# A nanobody meets a staphylococcal ATP-binding cassette protein

Two phenylalanines sit side by side in a helix of this target, an unusually greasy, aromatic pair to find on a surface. Around them lie a methionine, several small residues and a few acids. The target is an ATP-binding cassette domain-containing protein from Staphylococcus, a member of a family that binds and hydrolyses ATP. The binder is a nanobody, which reaches its target mainly through three loops, CDR1 to CDR3.

Everything below, poses and verdicts alike, comes from structure prediction; nothing was measured in a lab.

Each candidate carries one or more swaps made on the parent, the best design so far. A candidate predicted to do better becomes the next parent. Residues are counted straight along each chain, not by an antibody numbering scheme.

Target: MRLEDFSISINDLCIYNQANFEIKNNENILLTGPNGSGKSLLINLIRQKIKPDQGFIHITPSLKIGYFDQQNNNLTYRETPLNTLLALEGMTRSQAQTILAAFGFDQDKIIEPVAYLSMGEKSKLQFVLLFFSNPNLLILDEPTNYFDITTQDLIMDMIHSFSGQVLIVTHDQYLQSRFTATHWEVSNKQLHNLTLNQYRKTNTVDTLKLLDDYKTIDESGHFETEN

Starting nanobody: QVQLQESGGGLVQAGGSLRLSCAASGSISSINPMGWYRQAPGKEREFVATISSDGTTIYADSVKGRFTISRDNAKNTVYLQMNSLKPEDTAVYYCAVFKPTRPSRGGLYLYWGQGTQVTVSS

1. The first candidate is Thr101Val/Arg102Asn, two neighbors in the binder's CDR3. The starting design is the parent, and its predicted pose is too uncertain to say what either residue touches. If I had to sum up Thr101Val/Arg102Asn in a word, it'd be neutral, as far as prediction goes, and the parent stays. The new pose is just as uncertain, so no contacts explain the result. Trading a positive charge for a smaller polar group at 102 neither helps nor hurts visibly here.

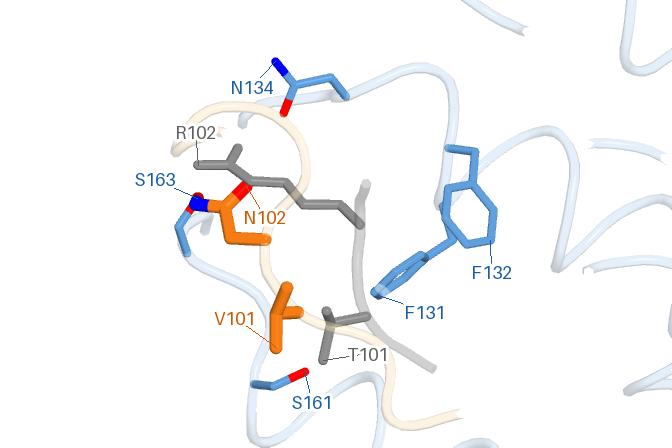
Thr101Val/Arg102Asn in close-up, with old side chains gray, new ones orange, and target residues Phe131, Phe132, Asn134, Ser161 and Ser163 among those in blue. Only one of the repeated predictions is pictured each time, with dashes for its possible hydrogen bonds; a bond that most other predictions lack is treated as absent in the text.

2. Next comes Ser52Tyr/Gly106Asp, on the same parent. Ser52 is in CDR2 and Gly106 in CDR3, and the contacts of both are still unresolved. The Ser52Tyr/Gly106Asp variant is predicted to engage the target less strongly than the parent does, so it is dropped. Its pose can't be trusted either. Both swaps add bulk, and one adds a negative charge, but which of them hurts is unknown.

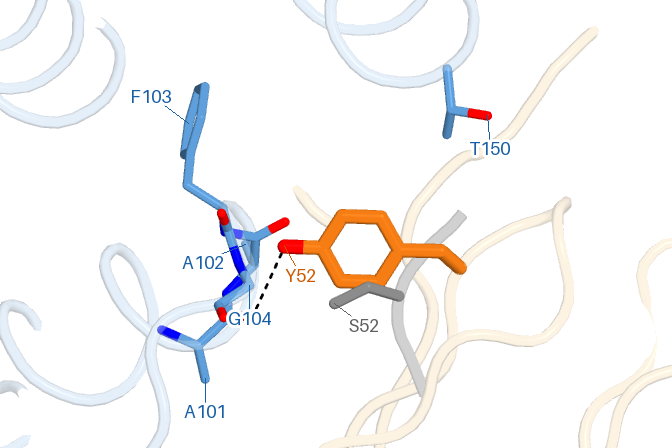
Ser52Tyr in close-up, near target residues Ala101, Ala102, Phe103, Gly104 and Thr150.

3. Ile58Lys/Tyr59Phe changes two adjacent CDR2 residues, again on the starting design and again with no reliable contacts to describe beforehand. In this variant, recognition of the target is predicted to be poorer than in the parent, which remains in place. The model still settles on no clear pose. Lysine brings a positive charge where a greasy side chain was, a plausible cost, though Tyr59Phe could share the blame.

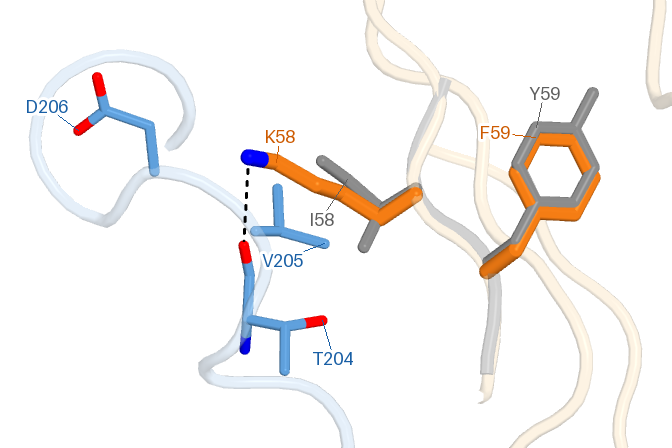
Ile58Lys/Tyr59Phe in close-up, the old binder laid onto the new pose, near target residues Thr204, Val205 and Asp206.

4. Phe98Leu/Lys99Gly/Pro100Ser/Leu108Lys rewrites much of CDR3. The parent is unchanged, and so is the uncertainty over what these four residues touch. Predicted affinity for the target after the four swaps: reduced. The candidate is set aside. No dependable contacts emerge, but the set removes an aromatic ring and swaps a greasy leucine for a charged lysine, which may weaken a loop that relies on hydrophobic side chains.

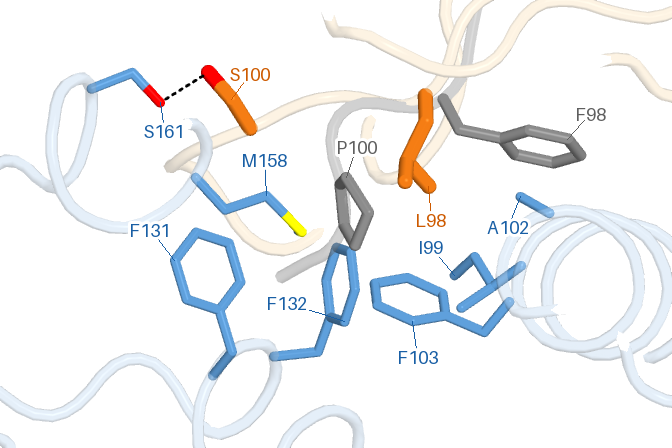
Phe98Leu/Pro100Ser in close-up, the old binder laid onto the new pose, near target residues Ile99, Phe131, Phe132, Met158 and Ser161.

5. Ile31Leu/Arg102Phe/Pro103Ser/Leu110Thr spans CDR1 and CDR3, still on the starting design, whose contacts at these positions remain unknown. With these swaps adopted, the binder is predicted to bind the target more loosely, and the parent holds. The pose stays unresolved, so the contacts can't say which of the four is responsible.

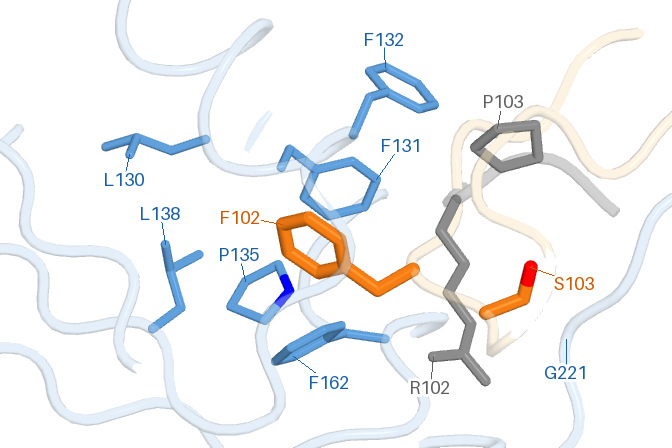
Arg102Phe/Pro103Ser in close-up, near target residues Leu130, Phe131, Phe132, Pro135 and Phe162.

6. Here Arg102Phe is tried alone on the starting design. Arg102, in CDR3, has no reliable contacts in the parent. In this binder, Arg102Phe is predicted to boost binding, and it becomes the new parent. The model now offers a pose it can stand behind: Phe102 rests against the target's Phe131, Asn134 and Phe162, while its backbone hydrogen-bonds to Ser163. An aromatic ring probably suits these phenylalanines better than a charged arginine does. The previous candidate held the same swap and lost, so its company there seems to have mattered.

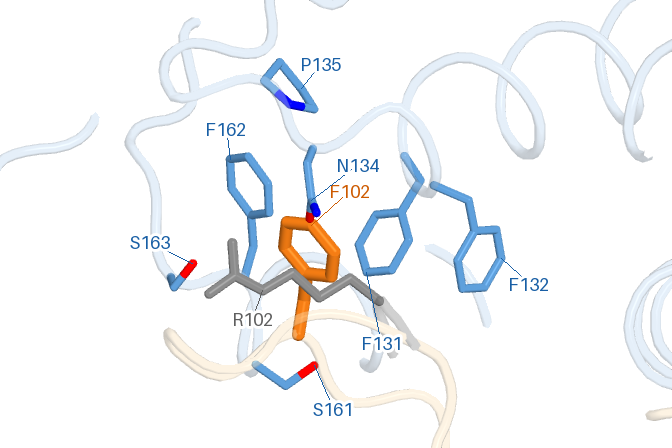
Arg102Phe in close-up, near target residues Phe131, Phe132, Asn134, Phe162 and Ser163.

7. On the Phe102 parent comes Ser52Ala/Pro100Leu/Thr101Gly/Pro103Ser. Ser52 grazes the target's Ala101, Ala102 and Gly104. Pro100 lies against Met158, with a backbone hydrogen bond to Ser161, and Thr101 and Pro103 make only marginal contacts. If I had to sum up the set in a word, it'd be better, and by a large predicted margin; it is the new parent. Ala52 now nestles against Ala101 and Ala102, and Leu100 reaches both Leu154 and Met158. Gly101 stays marginal and Ser103 touches nothing steadily. The whole pose shifts too: binder Ile31 gains Leu154, and Tyr37 trades its hydrogen bond to Thr98 for one to Ser94. Leucine's greasy side chain probably suits Leu154 and Met158, but the four swaps can't be separated.

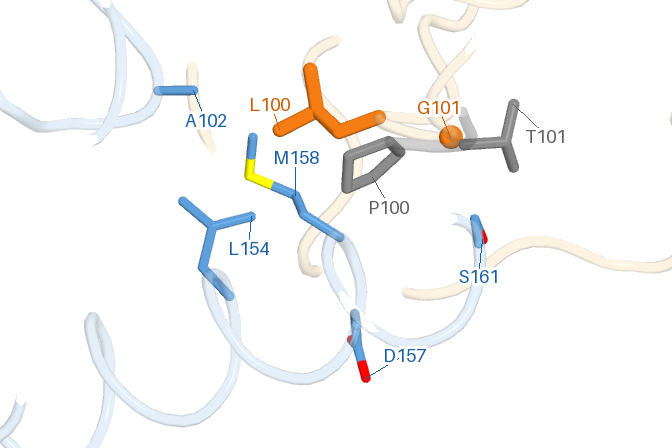
Pro100Leu/Thr101Gly in close-up, near target residues Ala102, Leu154, Asp157, Met158 and Ser161.

8. Ile31Val/Thr50Ser/Phe102Leu/Arg105Leu follows. In the parent, Ile31 packs against the target's Asp153 and Leu154, Thr50 both hydrogen-bonds to and packs against Thr98, Phe102 covers Ser161 and Phe162, and Arg105 has no steady contact. This variant is predicted to engage the target far less strongly than the parent does, and it goes no further. Val31 sits by Leu154 and Asp157, and Ser50 keeps Thr98, but Leu102 only brushes Ser161. Losing the aromatic ring beside Phe162 is a likely part of the cost, though not a proven one.

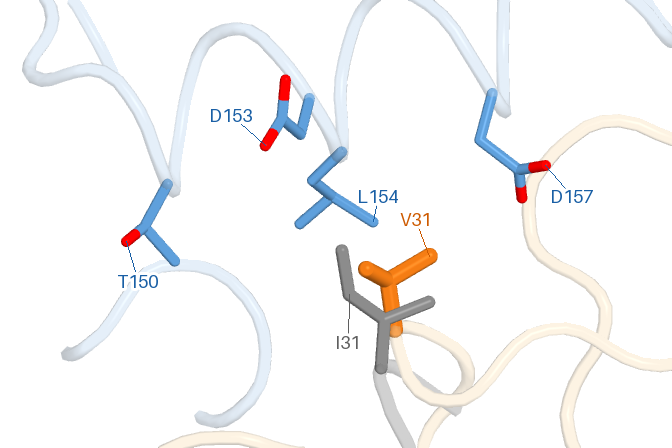
Ile31Val in close-up, near target residues Thr150, Asp153, Leu154 and Asp157.

9. Asp54Tyr/Thr56Leu/Ile58Leu/Leu108Phe puts three swaps in CDR2 and one in CDR3. In the parent, Asp54 just reaches the target's Ala101 and Gly104, while Thr56 packs on Ala101, Gly104 and Asp106. Ile58 spans Gln97, Ala101, Asp106, Gln107 and Ile110, and Leu108 sits on Gln95 and Ile99. Recognition of the target is predicted to be far poorer than in the parent, which stays. Tyr54 does gain neighbors, including hydrogen bonds to Asp148 and Thr151, and Leu56 keeps most of its own. But Leu58 holds only Gln97 and Gln107, and Phe108 only Gln95. Changing the shape of well-fitted greasy side chains may cost more than the tyrosine brings.

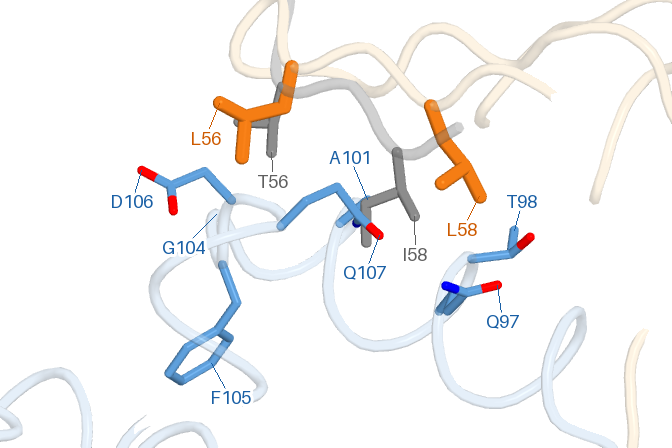
Thr56Leu/Ile58Leu in close-up, near target residues Gln97, Ala101, Gly104, Asp106 and Gln107.

10. Thr50Ser/Phe102Tyr makes two small changes to the same parent, where Thr50 holds Thr98 of the target and Phe102 covers Ser161 and Phe162. Predicted affinity for the target after Thr50Ser/Phe102Tyr: reduced. The parent survives. Ser50 keeps the hydrogen bond to Thr98 but not the packing, and Tyr102 makes only fleeting contact with Phe131 and Ser161. Tyrosine keeps the ring but adds a polar hydroxyl, which may fit poorly here; the methyl lost at 50 could matter as well.

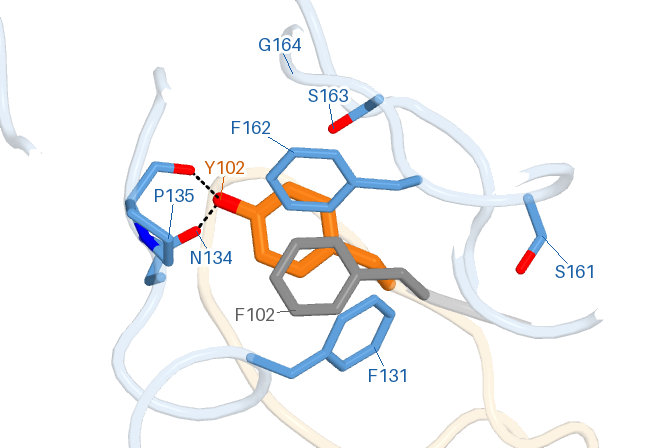
Phe102Tyr in close-up, near target residues Phe131, Asn134, Ser161, Phe162 and Ser163.

11. Leu100Val/Phe102Leu stays within CDR3. In the parent, Leu100 packs against the target's Leu154 and Met158, and Phe102 against Ser161 and Phe162. Once this variant is adopted, the binder is expected to bind the target more loosely, so it is not kept. Val100 retains Met158 but loses Leu154, and Leu102 hardly meets Ser161. The pose also moves, costing Tyr37 its hydrogen bond to Ser94. Both new side chains are smaller, which probably leaves the surface less well covered.

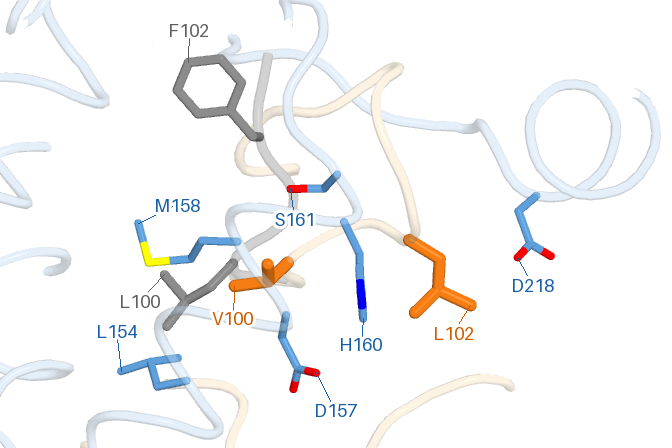
Leu100Val/Phe102Leu in close-up, the old binder laid onto the new pose, near target residues Leu154, Asp157, Met158 and Ser161.

12. Ser53Gly is a single swap in CDR2, at a residue with no steady contact in the parent. In this binder, Ser53Gly is not predicted to alter binding, and the parent is kept without it. Gly53 touches nothing steadily either, which fits a position that faces away from the business end.

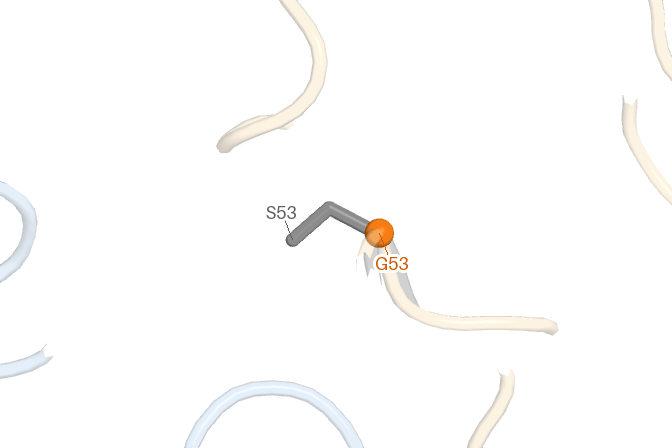
Ser53Gly in close-up, with no target residue close enough to be drawn.

13. Ile31Leu/Ser53Gly pairs that glycine with a CDR1 change, on the same parent. Ile31 packs on the target's Asp153 and Leu154; Ser53 is idle. If I had to sum up the pair in a word, it'd be better, again only as a prediction, and it becomes the parent. Leu31 keeps both neighbors and adds Asp157, while Gly53 remains idle. Since Ser53Gly alone was neutral, the gain points to Ile31Leu, perhaps because leucine's differently branched side chain covers this patch more fully.

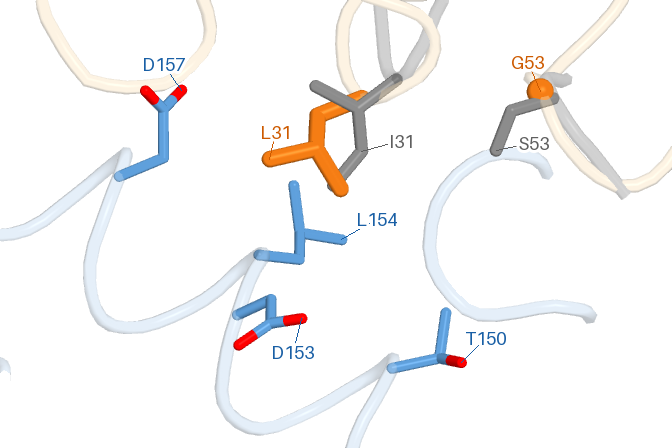
Ile31Leu/Ser53Gly in close-up, near target residues Thr150, Asp153, Leu154 and Asp157.

14. Thr50Ile/Asp54Ile/Leu100Pro/Phe102Trp is built on the Leu31 parent. There, Thr50 hydrogen-bonds to and packs on the target's Thr98, Asp54 skims Ala101 and Gly104, Leu100 meets Met158, and Phe102 meets Ser161. The variant is predicted to engage the target far less strongly than the parent does, and is discarded. Oddly, Ile50 packs on Thr98 and Ala101, Pro100 on Leu154 and Met158, and Trp102 on Phe131 and Phe132. The hydrogen bond at 50 is gone, since isoleucine can't make one through its side chain, but the contacts don't really account for so large a drop.

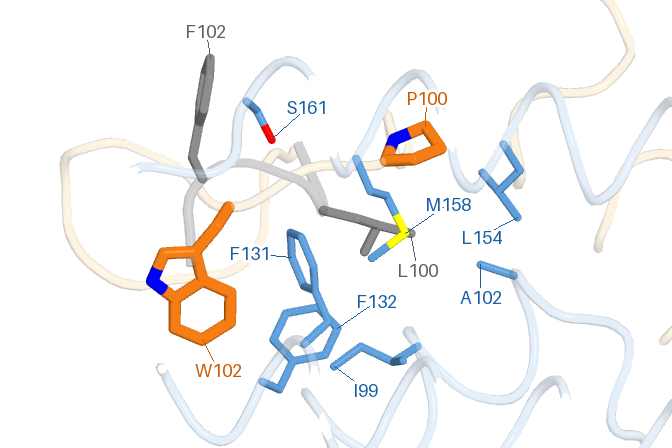
Leu100Pro/Phe102Trp in close-up, near target residues Phe131, Phe132, Leu154, Met158 and Ser161.

15. Ile58Lys/Phe98Tyr/Phe102Arg/Leu108Ile starts from the same parent. Ile58 packs on the target's Gln97, Ala101 and Gln107, Phe98 on Thr98, Phe102 on Ser161, and Leu108 on Gln95, Thr98, Ile99 and Phe132. Recognition is predicted to be far poorer than in the parent, which stays. The model loses its grip on the pose altogether, so no new contacts can be read. Two positive charges in place of greasy side chains are the likeliest culprits, though Phe98Tyr and Leu108Ile can't be cleared.

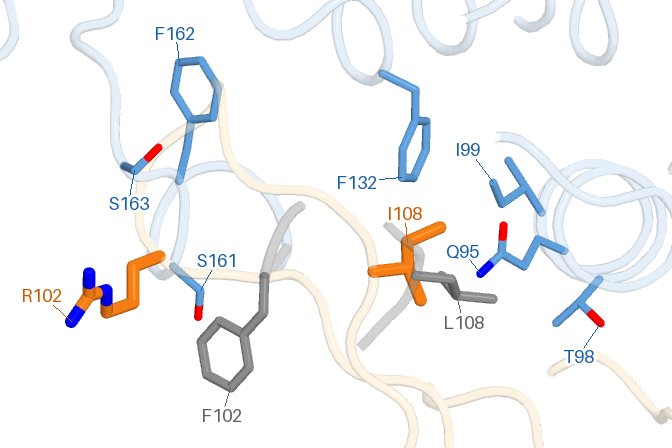
Phe102Arg/Leu108Ile in close-up, the variant laid onto the earlier design's pose, near target residues Gln95, Thr98, Ile99, Phe132 and Ser161.

16. Asp54Gly/Leu110Thr touches CDR2 and CDR3. In the parent, Asp54 barely meets the target's Ala101 and Gly104, and Leu110 has no steady contact. Predicted affinity for the target after Asp54Gly/Leu110Thr: improved. This pair is carried forward. Neither Gly54 nor Thr110 makes a steady contact, so the interface doesn't explain the gain. Losing a charge that had found no good partner may help, but that is a guess.

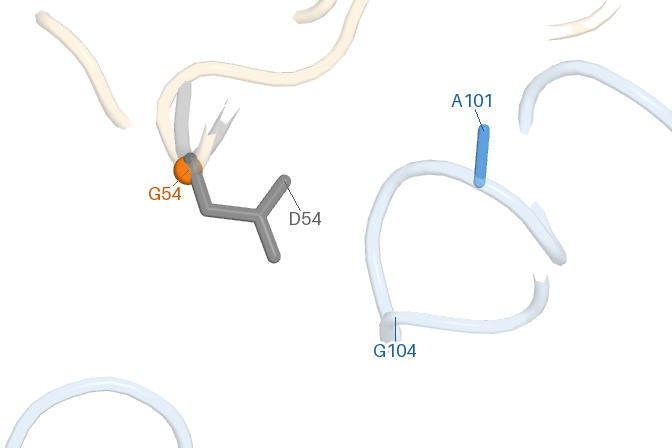
Asp54Gly in close-up, near target residues Ala101 and Gly104.

That last candidate is the best of the series, and is predicted to be far better than the starting design.

Final nanobody: QVQLQESGGGLVQAGGSLRLSCAASGSISSLNPMGWYRQAPGKEREFVATIAGGGTTIYADSVKGRFTISRDNAKNTVYLQMNSLKPEDTAVYYCAVFKLGFSSRGGLYTYWGQGTQVTVSS

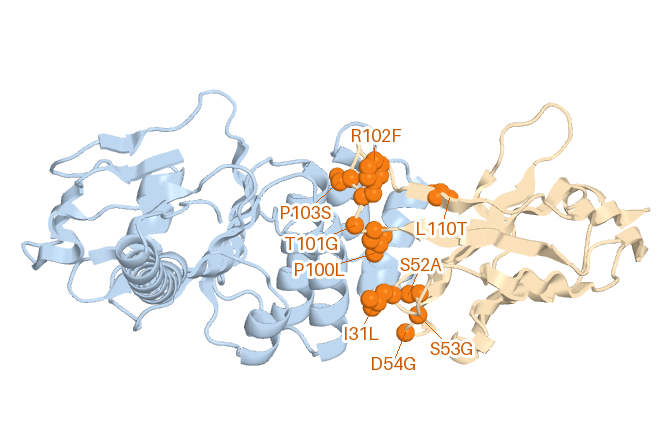
The whole final complex, target pale blue and binder pale orange, with the side chains that differ from the start shown as orange spheres.

So what does this target want from a binder? The predictions favor greasy side chains of particular shapes. In CDR3, Leu108 lies over the target's Gln95, Thr98, Ile99 and Phe132, and Leu100 over Ile99, Leu154 and Met158. In CDR2, Ile58 spans Gln97 to Ile110. Every replacement tried at 58 or 108 came in a losing set, as did every departure from Leu100 once it was in place. Leucine also looks good at 31, against Asp153, Leu154 and Asp157.

Position 102 favors phenylalanine over arginine, the one swap there tested alone. Tyrosine, leucine and tryptophan all appeared in losing sets, yet Phe102 has no steady contact in the final pose, so its role remains unclear. There, Ser103 is the one packing on the Phe131 and Phe132 pair.

Small or polar groups have their place too. Thr50 sits by Thr98, and Tyr37, never varied, hydrogen-bonds to Ser94. Alanine at 52 and glycine at 54 arrived in winning sets, while bulkier choices at both came in losing ones. Glycine at 53 is simply tolerated.

What to avoid, on these predictions, is positive charge in the greasy core, especially at 58, 102 and 108, and reshaping side chains that already fit. Most of these swaps traveled in groups, so single changes at 58, 100 and 108 would be the most instructive next test.